# A nanobody interface with flagellar assembly protein H

The starting design is a 124-residue nanobody that sits against a largely helical surface of flagellar assembly protein H from Pelotomaculum sp. PtaU1.Bin035, possibly a single domain of that protein. All structures and binding outcomes described here come from computation, and none has been measured.

Target sequence: MIEKAKRDEVSALAGARAEGKAEGKAEGRAEGKAEGRQEAICMYLRARFGDASQGLQQQIGEISKLEALDKIINKIYTANSLEEARAVIDGATK

Starting nanobody: QVQLQESGGGLVQAGGSLRLSCAASGRTDSINYMGWFRQAPGKEREFVATVNWGSGRTVYADFVKGRFTLSRDNAKNMVYLQMNSLKPEDTAVYYCGASTNWRYPRRESNYDYWGQGTQVTVSS

Co-folded model of the target and the binder:
Amino acid sequence: MIEKAKRDEVSALAGARAEGKAEGKAEGRAEGKAEGRQEAICMYLRARFGDASQGLQQQIGEISKLEALDKIINKIYTANSLEEARAVIDGATK
Amino acid sequence: QVQLQESGGGLVQAGGSLRLSCAASGRTDSINYMGWFRQAPGKEREFVATVNWGSGRTVYADFVKGRFTLSRDNAKNMVYLQMNSLKPEDTAVYYCGASTNWRYPRRESNYDYWGQGTQVTVSS
Repeated sequence: MIEKAKRDEVSALAGARAEGKAEGKAEGRAEGKAEGRQEAICMYLRARFGDASQGLQQQIGEISKLEALDKIINKIYTANSLEEARAVIDGATK
Repeated sequence: QVQLQESGGGLVQAGGSLRLSCAASGRTDSINYMGWFRQAPGKEREFVATVNWGSGRTVYADFVKGRFTLSRDNAKNMVYLQMNSLKPEDTAVYYCGASTNWRYPRRESNYDYWGQGTQVTVSS
């Protein structure tokens, strides 16, 4: 169950990232591209860790740099605990 | 039930500084984000800066580029926006907003309470 949900969420993250890029226009769409990535990461955190991840979801919603969000997307599925997830998130925003 | 009151707006020369204040009253224990948006004539309201009430983390719009600093006084339920190196393009009505939503603090629609706005005018 958790491994299937993890795999399903990775697929959703990829889809949301692609949608964000396809729907965005130059300057005015940077926020929309970030929001798509933020939502996908938060959905994964909720599915994997439940309400205990609310603090991390807040941090994700505060990150607007696409490079940081993409780094998180690429590594977040390797986290096996909230502490590891926090490390991935904190590491991407340096 | 949160009430917000802005102050500190006015007329200032380009390169100058202003400090905006926003006081929150009422059910302030429900606030997750409190911060500032601005609206220039003919434009949509745009995000400027906000603070996560619990953690103290601040979030800034890219155009701020270090010119504005948001701070808070939790005891007084106040946020302050120190605006330095002001440009004519910063001219707008500045609105204080409070959100009880704990996600996506840059999104205007997630702010439930608003002040009346304070005018900032930067002359060349």

Numbering runs sequentially along each chain and follows no antibody scheme. The nanobody surrounds target Glu62 with Tyr33 from CDR1, Asn52, Arg57 and Val59 from CDR2, and Pro105 from CDR3. The rest of its CDR3 contacts extend from target Glu35 to Ser64. Each round mutates the reference, the best design so far, and is judged against it.

## CDR3 against the target helices

Round 1 introduces P105E, which is predicted to be strongly deleterious. Binder Pro105 lies against target Glu62, and the variant has no reliable pose. A second carboxylate here would plausibly repel the target's own.

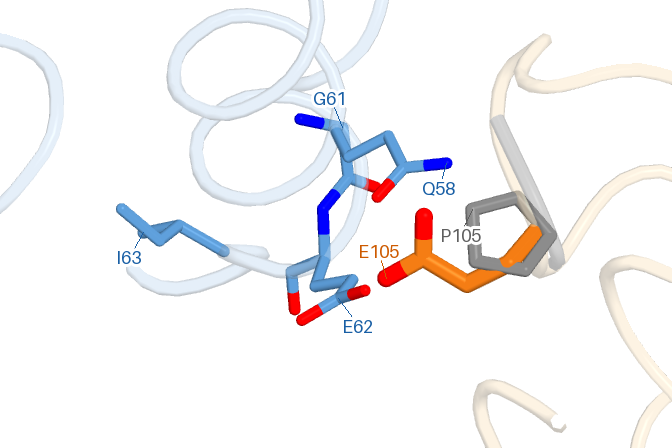
P105E near target Gln58, Gly61 and Glu62, with the old side chain gray, the new one orange and target residues blue. In every panel, a dashed line is a polar contact in that particular model; the text follows the consensus of the predictions, so the two can differ.

In round 2, W102Y is also predicted to be strongly deleterious. Binder Trp102 covers target Gln54, Gln57 and Gln58, and with tyrosine the complex cannot be placed with confidence. The smaller ring may be unable to span all three glutamines.

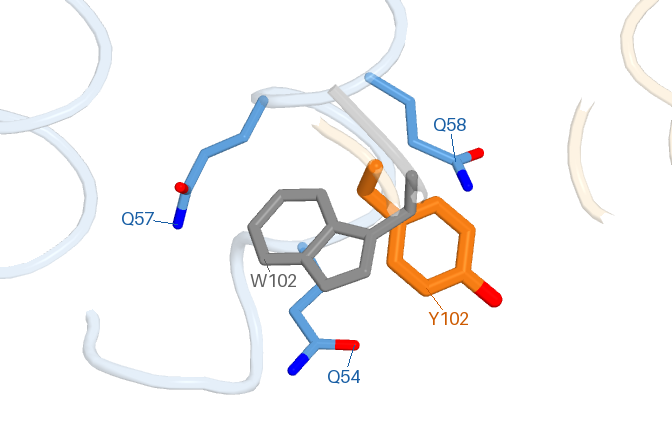
W102Y beside target Gln54, Gln57 and Gln58.

Round 3 combines R103S+Y104F+P105K+R107G, with a strongly deleterious prediction. In the reference, binder Arg103 sits near the like charge of target Arg46, Tyr104 rests on target Gln38, Glu39 and Gly61, and Arg107 forms a salt bridge with target Glu35. Losing that bridge could matter, but no dependable pose emerges and no mutation is isolated.

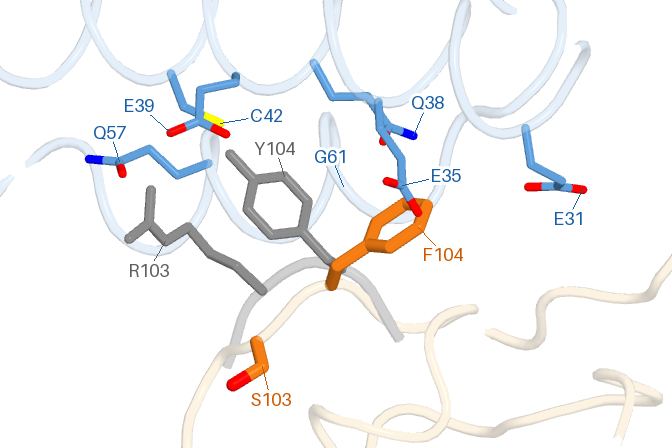
Y104F and R103S with target Glu35, Gln38, Glu39 and Cys42.

R103F alone, in round 4, is predicted to be severely deleterious. It removes the charge near target Arg46, yet leaves the binding mode unresolved. A rigid aromatic ring may fit this site poorly.

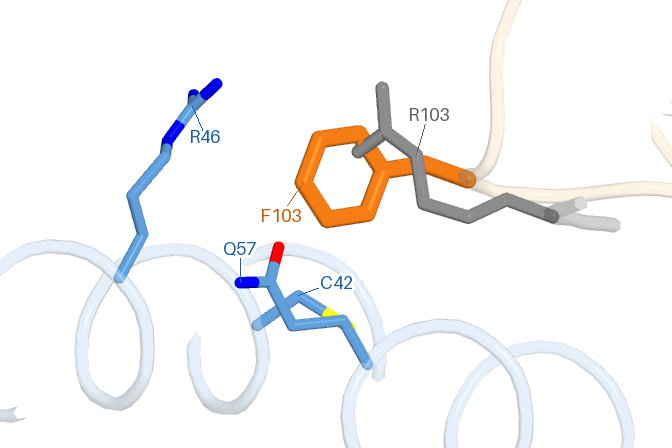
R103F near target Cys42, Arg46 and Gln57.

## The residues around target Glu62

For Y33R+R57G+R107P in round 5, the prediction is strongly deleterious. Binder Tyr33 hydrogen-bonds to target Glu62, while Arg57 pairs with that carboxylate and leans on target Gln59. The mutations remove this tyrosine and both salt-bridging arginines, which may explain why no convincing pose remains.

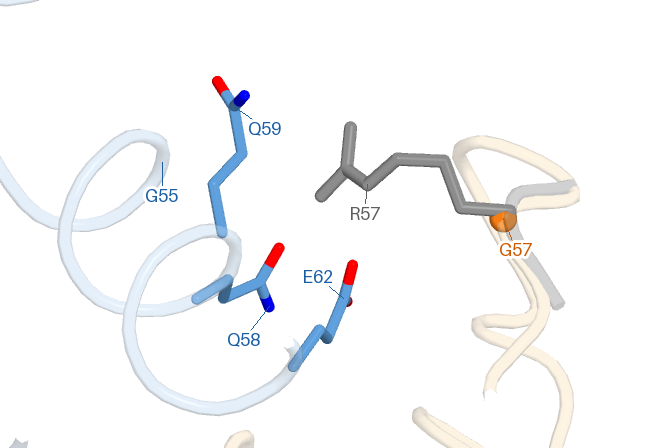
R57G beside target Gln58, Gln59 and Glu62.

Round 6 tests Y33W+R57A+R103K+Y104F, predicted to be heavily deleterious. The binder's Tyr33 hydroxyl and Arg57 charge, both partners of target Glu62, disappear together. The pose is uncertain, and the two CDR3 mutations cannot be judged separately.

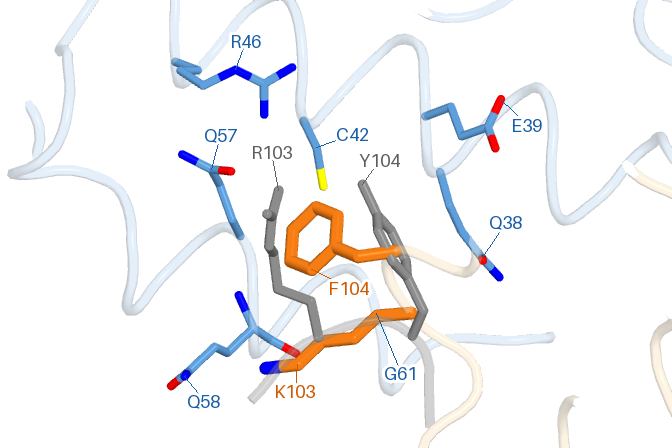
Y104F and R103K near target Gln38, Glu39, Cys42 and Arg46.

The single mutation of round 7, Y33K, is predicted to be strongly deleterious. Lysine could in principle pair with target Glu62, but the variant finds no settled position. Tyrosine both packs against this glutamate and hydrogen-bonds to it, and charge alone seems a poor substitute.

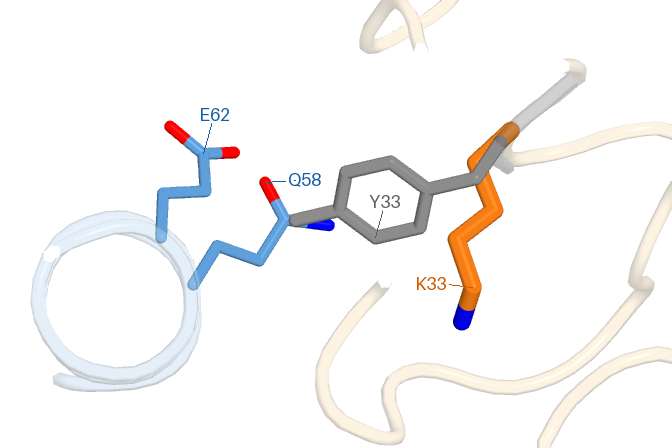
Y33K next to target Gln58 and Glu62.

Round 8 brings Y33W+V59A+Y104L, with a severely deleterious predicted effect. Binder Tyr33 and Val59 both touch target Glu62, and Tyr104 covers the patch around target Gln38. Reshaping both sites yields no trustworthy pose, although the cost cannot be divided among the mutations.

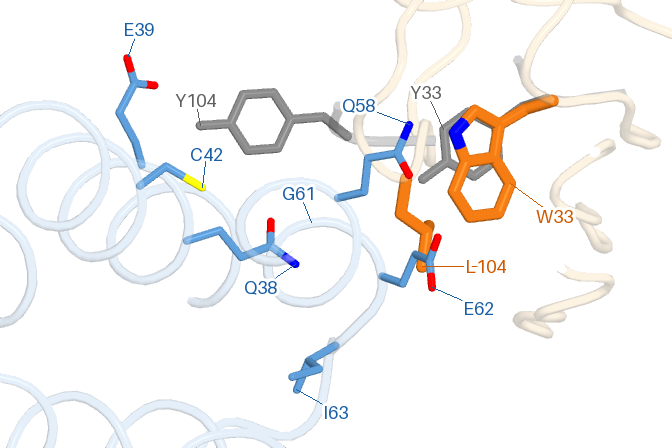
Y104L and Y33W with target Gln38, Glu39, Gly61 and Glu62.

## The base and centre of CDR3

In round 9, D112A is predicted to be beneficial. Neither aspartate nor alanine at this binder position makes a lasting target contact, so the contacts do not explain the gain. Removing a negative charge might suit the acidic site or alter the loop's shape. The variant becomes the reference.

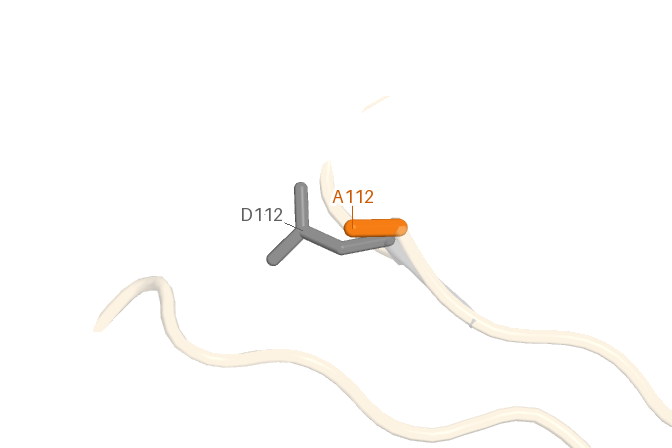
D112A, with no target residue near enough to be drawn.

Round 10 adds N32Y+Y104F+N110R, which is predicted to be deleterious. Binder position 32 trades a slight touch on target Gln58 for a hydrogen bond to Gln54, while Arg110 makes no steady contact. Phe104 packs against target Glu35 and Glu39, giving up the tyrosine's contacts with Gln38 and Gly61 and its hydrogen bond to Glu39 in this reference. Binder Trp102 loses a backbone hydrogen bond to target Gln58, and Pro105 moves from target Glu62 to Gly61. These losses may outweigh the new bond, and the reference is unchanged.

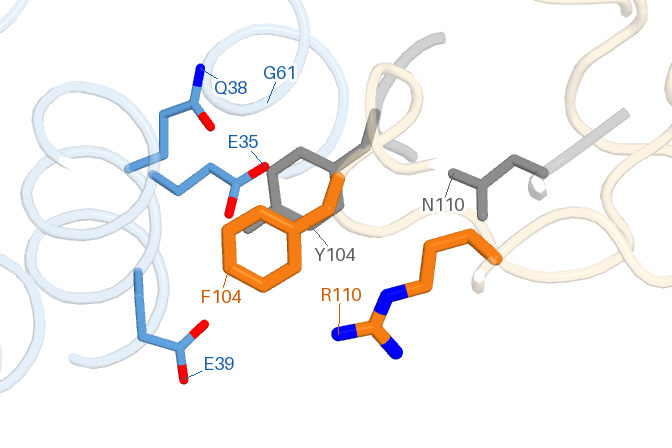
Y104F and N110R, shown with target Glu35, Gln38, Glu39 and Gly61.

N32Y+Y104F+P105I, in round 11, is predicted to be beneficial. The pose shifts: binder Tyr32 only grazes target Gln54 and Gln58, Phe104 rests on Glu35, and Ile105 retains the contact with Glu62. Binder Arg57 gains packing against Glu62, Arg106 exchanges target Ser64 for the backbone of Gly61, and Trp102 again loses its backbone bond to Gln58.

The contrast with round 10 suggests that isoleucine suits the nonpolar stem of target Glu62, but the variants also differ at binder position 110. All three mutations are carried forward.

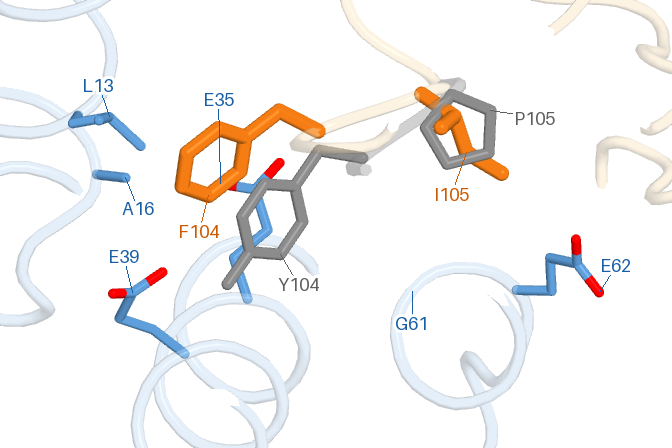
Y104F and P105I near target Glu35, Glu39, Gly61 and Glu62.

## CDR2 and the nonpolar contacts of CDR3

Round 12 makes Y32Q+R57D+N101Y+W102T, and the prediction is strongly deleterious. Binder Asp57 reverses the charge facing target Glu62, and Thr102 removes the ring covering the three glutamines. Either could account for the lack of a reliable pose, whereas binder Tyr32 and Asn101 had little or no contact to lose.

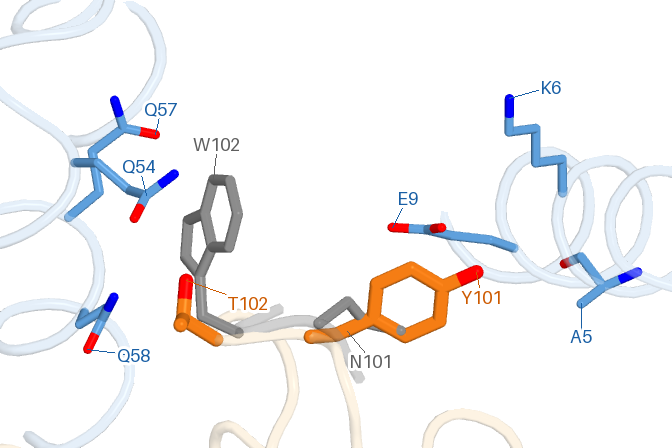
W102T and N101Y, shown with target Lys6, Glu9, Gln54, Gln57 and Gln58.

In round 13, R57G+V59L+R103I+I105V is predicted to be heavily deleterious. Three of the mutated binder residues touch target Glu62. The fourth, Arg103, forms a salt bridge with target Glu39 in this reference, though still close to Arg46. Removing two salt bridges while altering the packing plausibly leaves the complex undefined.

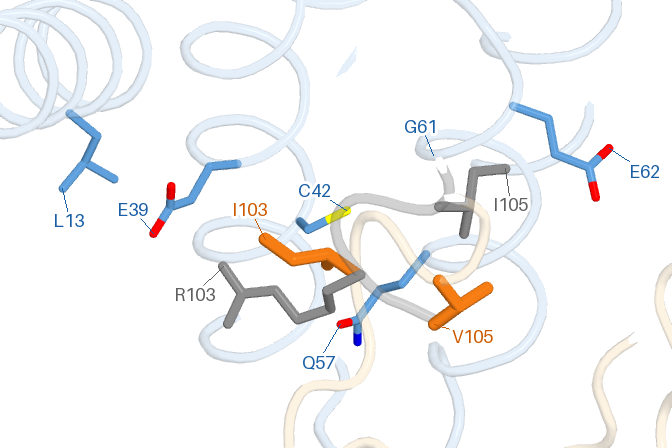
R103I and I105V near target Glu39, Cys42, Gly61 and Glu62.

For round 14, G54S+S55A+R103L+N110R is predicted to be beneficial. Binder Leu103 gives up the bridge to target Glu39, escapes the like charge of Arg46 and packs against Cys42, a natural partner for an aliphatic side chain. Binder Ser54 brushes target Gln58, while Ala55 and Arg110 have no stable contacts. Binder Tyr32 now packs and hydrogen-bonds with target Gln54, and Trp102 gains a hydrogen bond to Gln57. Leucine may fit where phenylalanine did not, but the gain belongs to all four mutations, which enter the reference together.

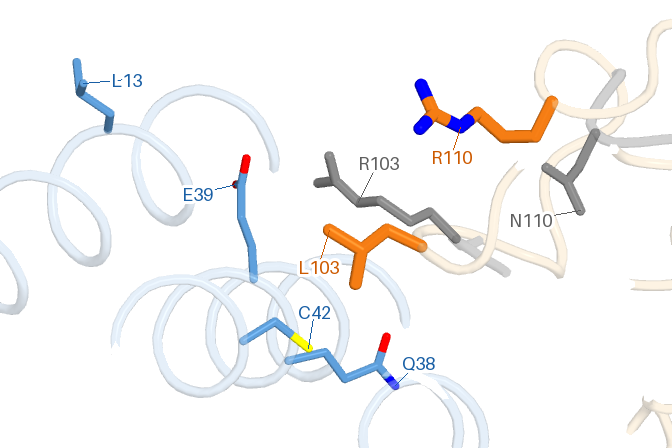
R103L and N110R, shown with target Leu13, Gln38, Glu39 and Cys42.

Round 15 tests F104L, with a deleterious prediction. Binder Phe104 lies across target Glu35 and Glu39, whereas leucine reaches only Glu35. The broader ring appears necessary to cover both, and it is retained.

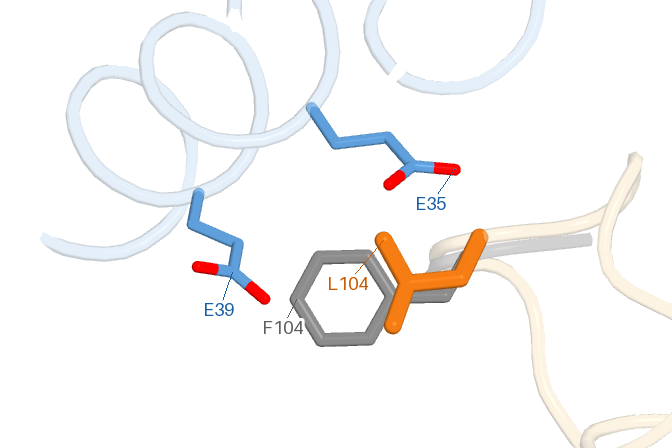
F104L against target Glu35 and Glu39.

## The target backbone at Gly61 and Glu62

N52I+I105Q+R106M, in round 16, is predicted to be strongly deleterious. Binder Asn52 hydrogen-bonds to target Gln58 and Glu62, and Arg106 to the backbone of Gly61 and Glu62. Their nonpolar replacements cannot make these side-chain bonds, while Gln105 makes a packing position polar. No credible pose results.

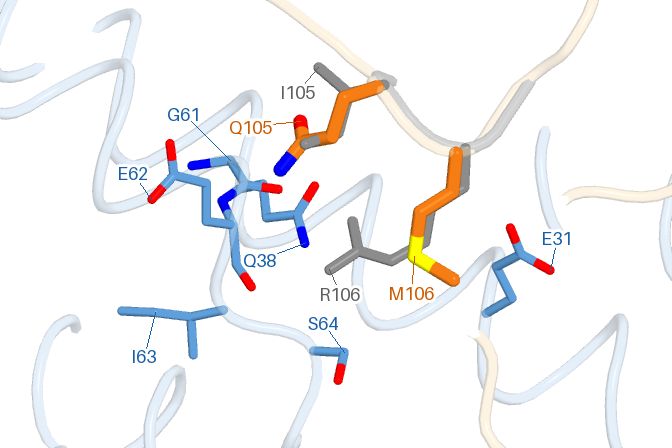
R106M and I105Q near target Gly61, Glu62, Ile63 and Ser64.

Round 17 introduces Y32L+R57G+R106Y, predicted to be severely deleterious. The binder loses the Tyr32 hydroxyl facing target Gln54, the Arg57 salt bridge to Glu62 and the Arg106 group that holds the target backbone. Together these losses probably explain the unresolved pose.

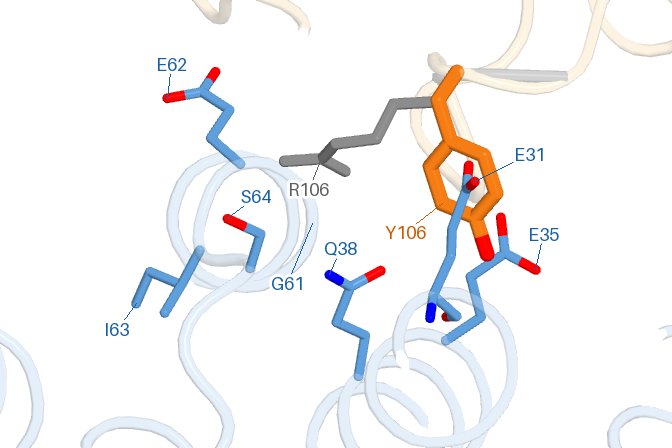
R106Y near target Gln38, Gly61, Glu62 and Ser64.

## What the target asks of a binder

The best design is that of round 14, carrying N32Y+G54S+S55A+R103L+Y104F+P105I+N110R+D112A. It is predicted to be far better than the start, with moderate confidence in the modelled interface.

Final nanobody: QVQLQESGGGLVQAGGSLRLSCAASGRTDSIYYMGWFRQAPGKEREFVATVNWSAGRTVYADFVKGRFTLSRDNAKNMVYLQMNSLKPEDTAVYYCGASTNWLFIRRESRYAYWGQGTQVTVSS

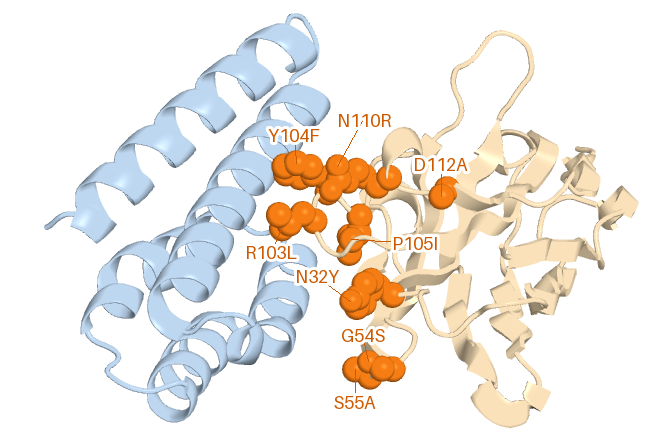
The whole final complex, with the target pale blue, the binder pale orange and side chains that differ from the start as orange spheres.

The predictions favor a binder that encloses target Glu62, with hydrogen bonds from Tyr33 and Asn52, a salt bridge from Arg57 and nonpolar packing from Val59 and Ile105. Binder Arg106 holds the adjacent target backbone, and Arg107 pairs with target Glu35. Support for these three arginines comes from their contacts and from combined mutations only.

On either side, the predictions favor broad rings: binder Trp102 over target Gln54, Gln57 and Gln58, Tyr32 at Gln54, and Phe104 across Glu35 and Glu39. Leucine at binder position 103 is accommodated against target Cys42, and alanine is preferred to aspartate at 112, away from the contact surface.

They disfavor acidic side chains facing target Glu62, lysine at binder position 33, phenylalanine at 103, smaller side chains in place of Trp102 or Phe104, and combinations that strip away the polar partners of Glu62.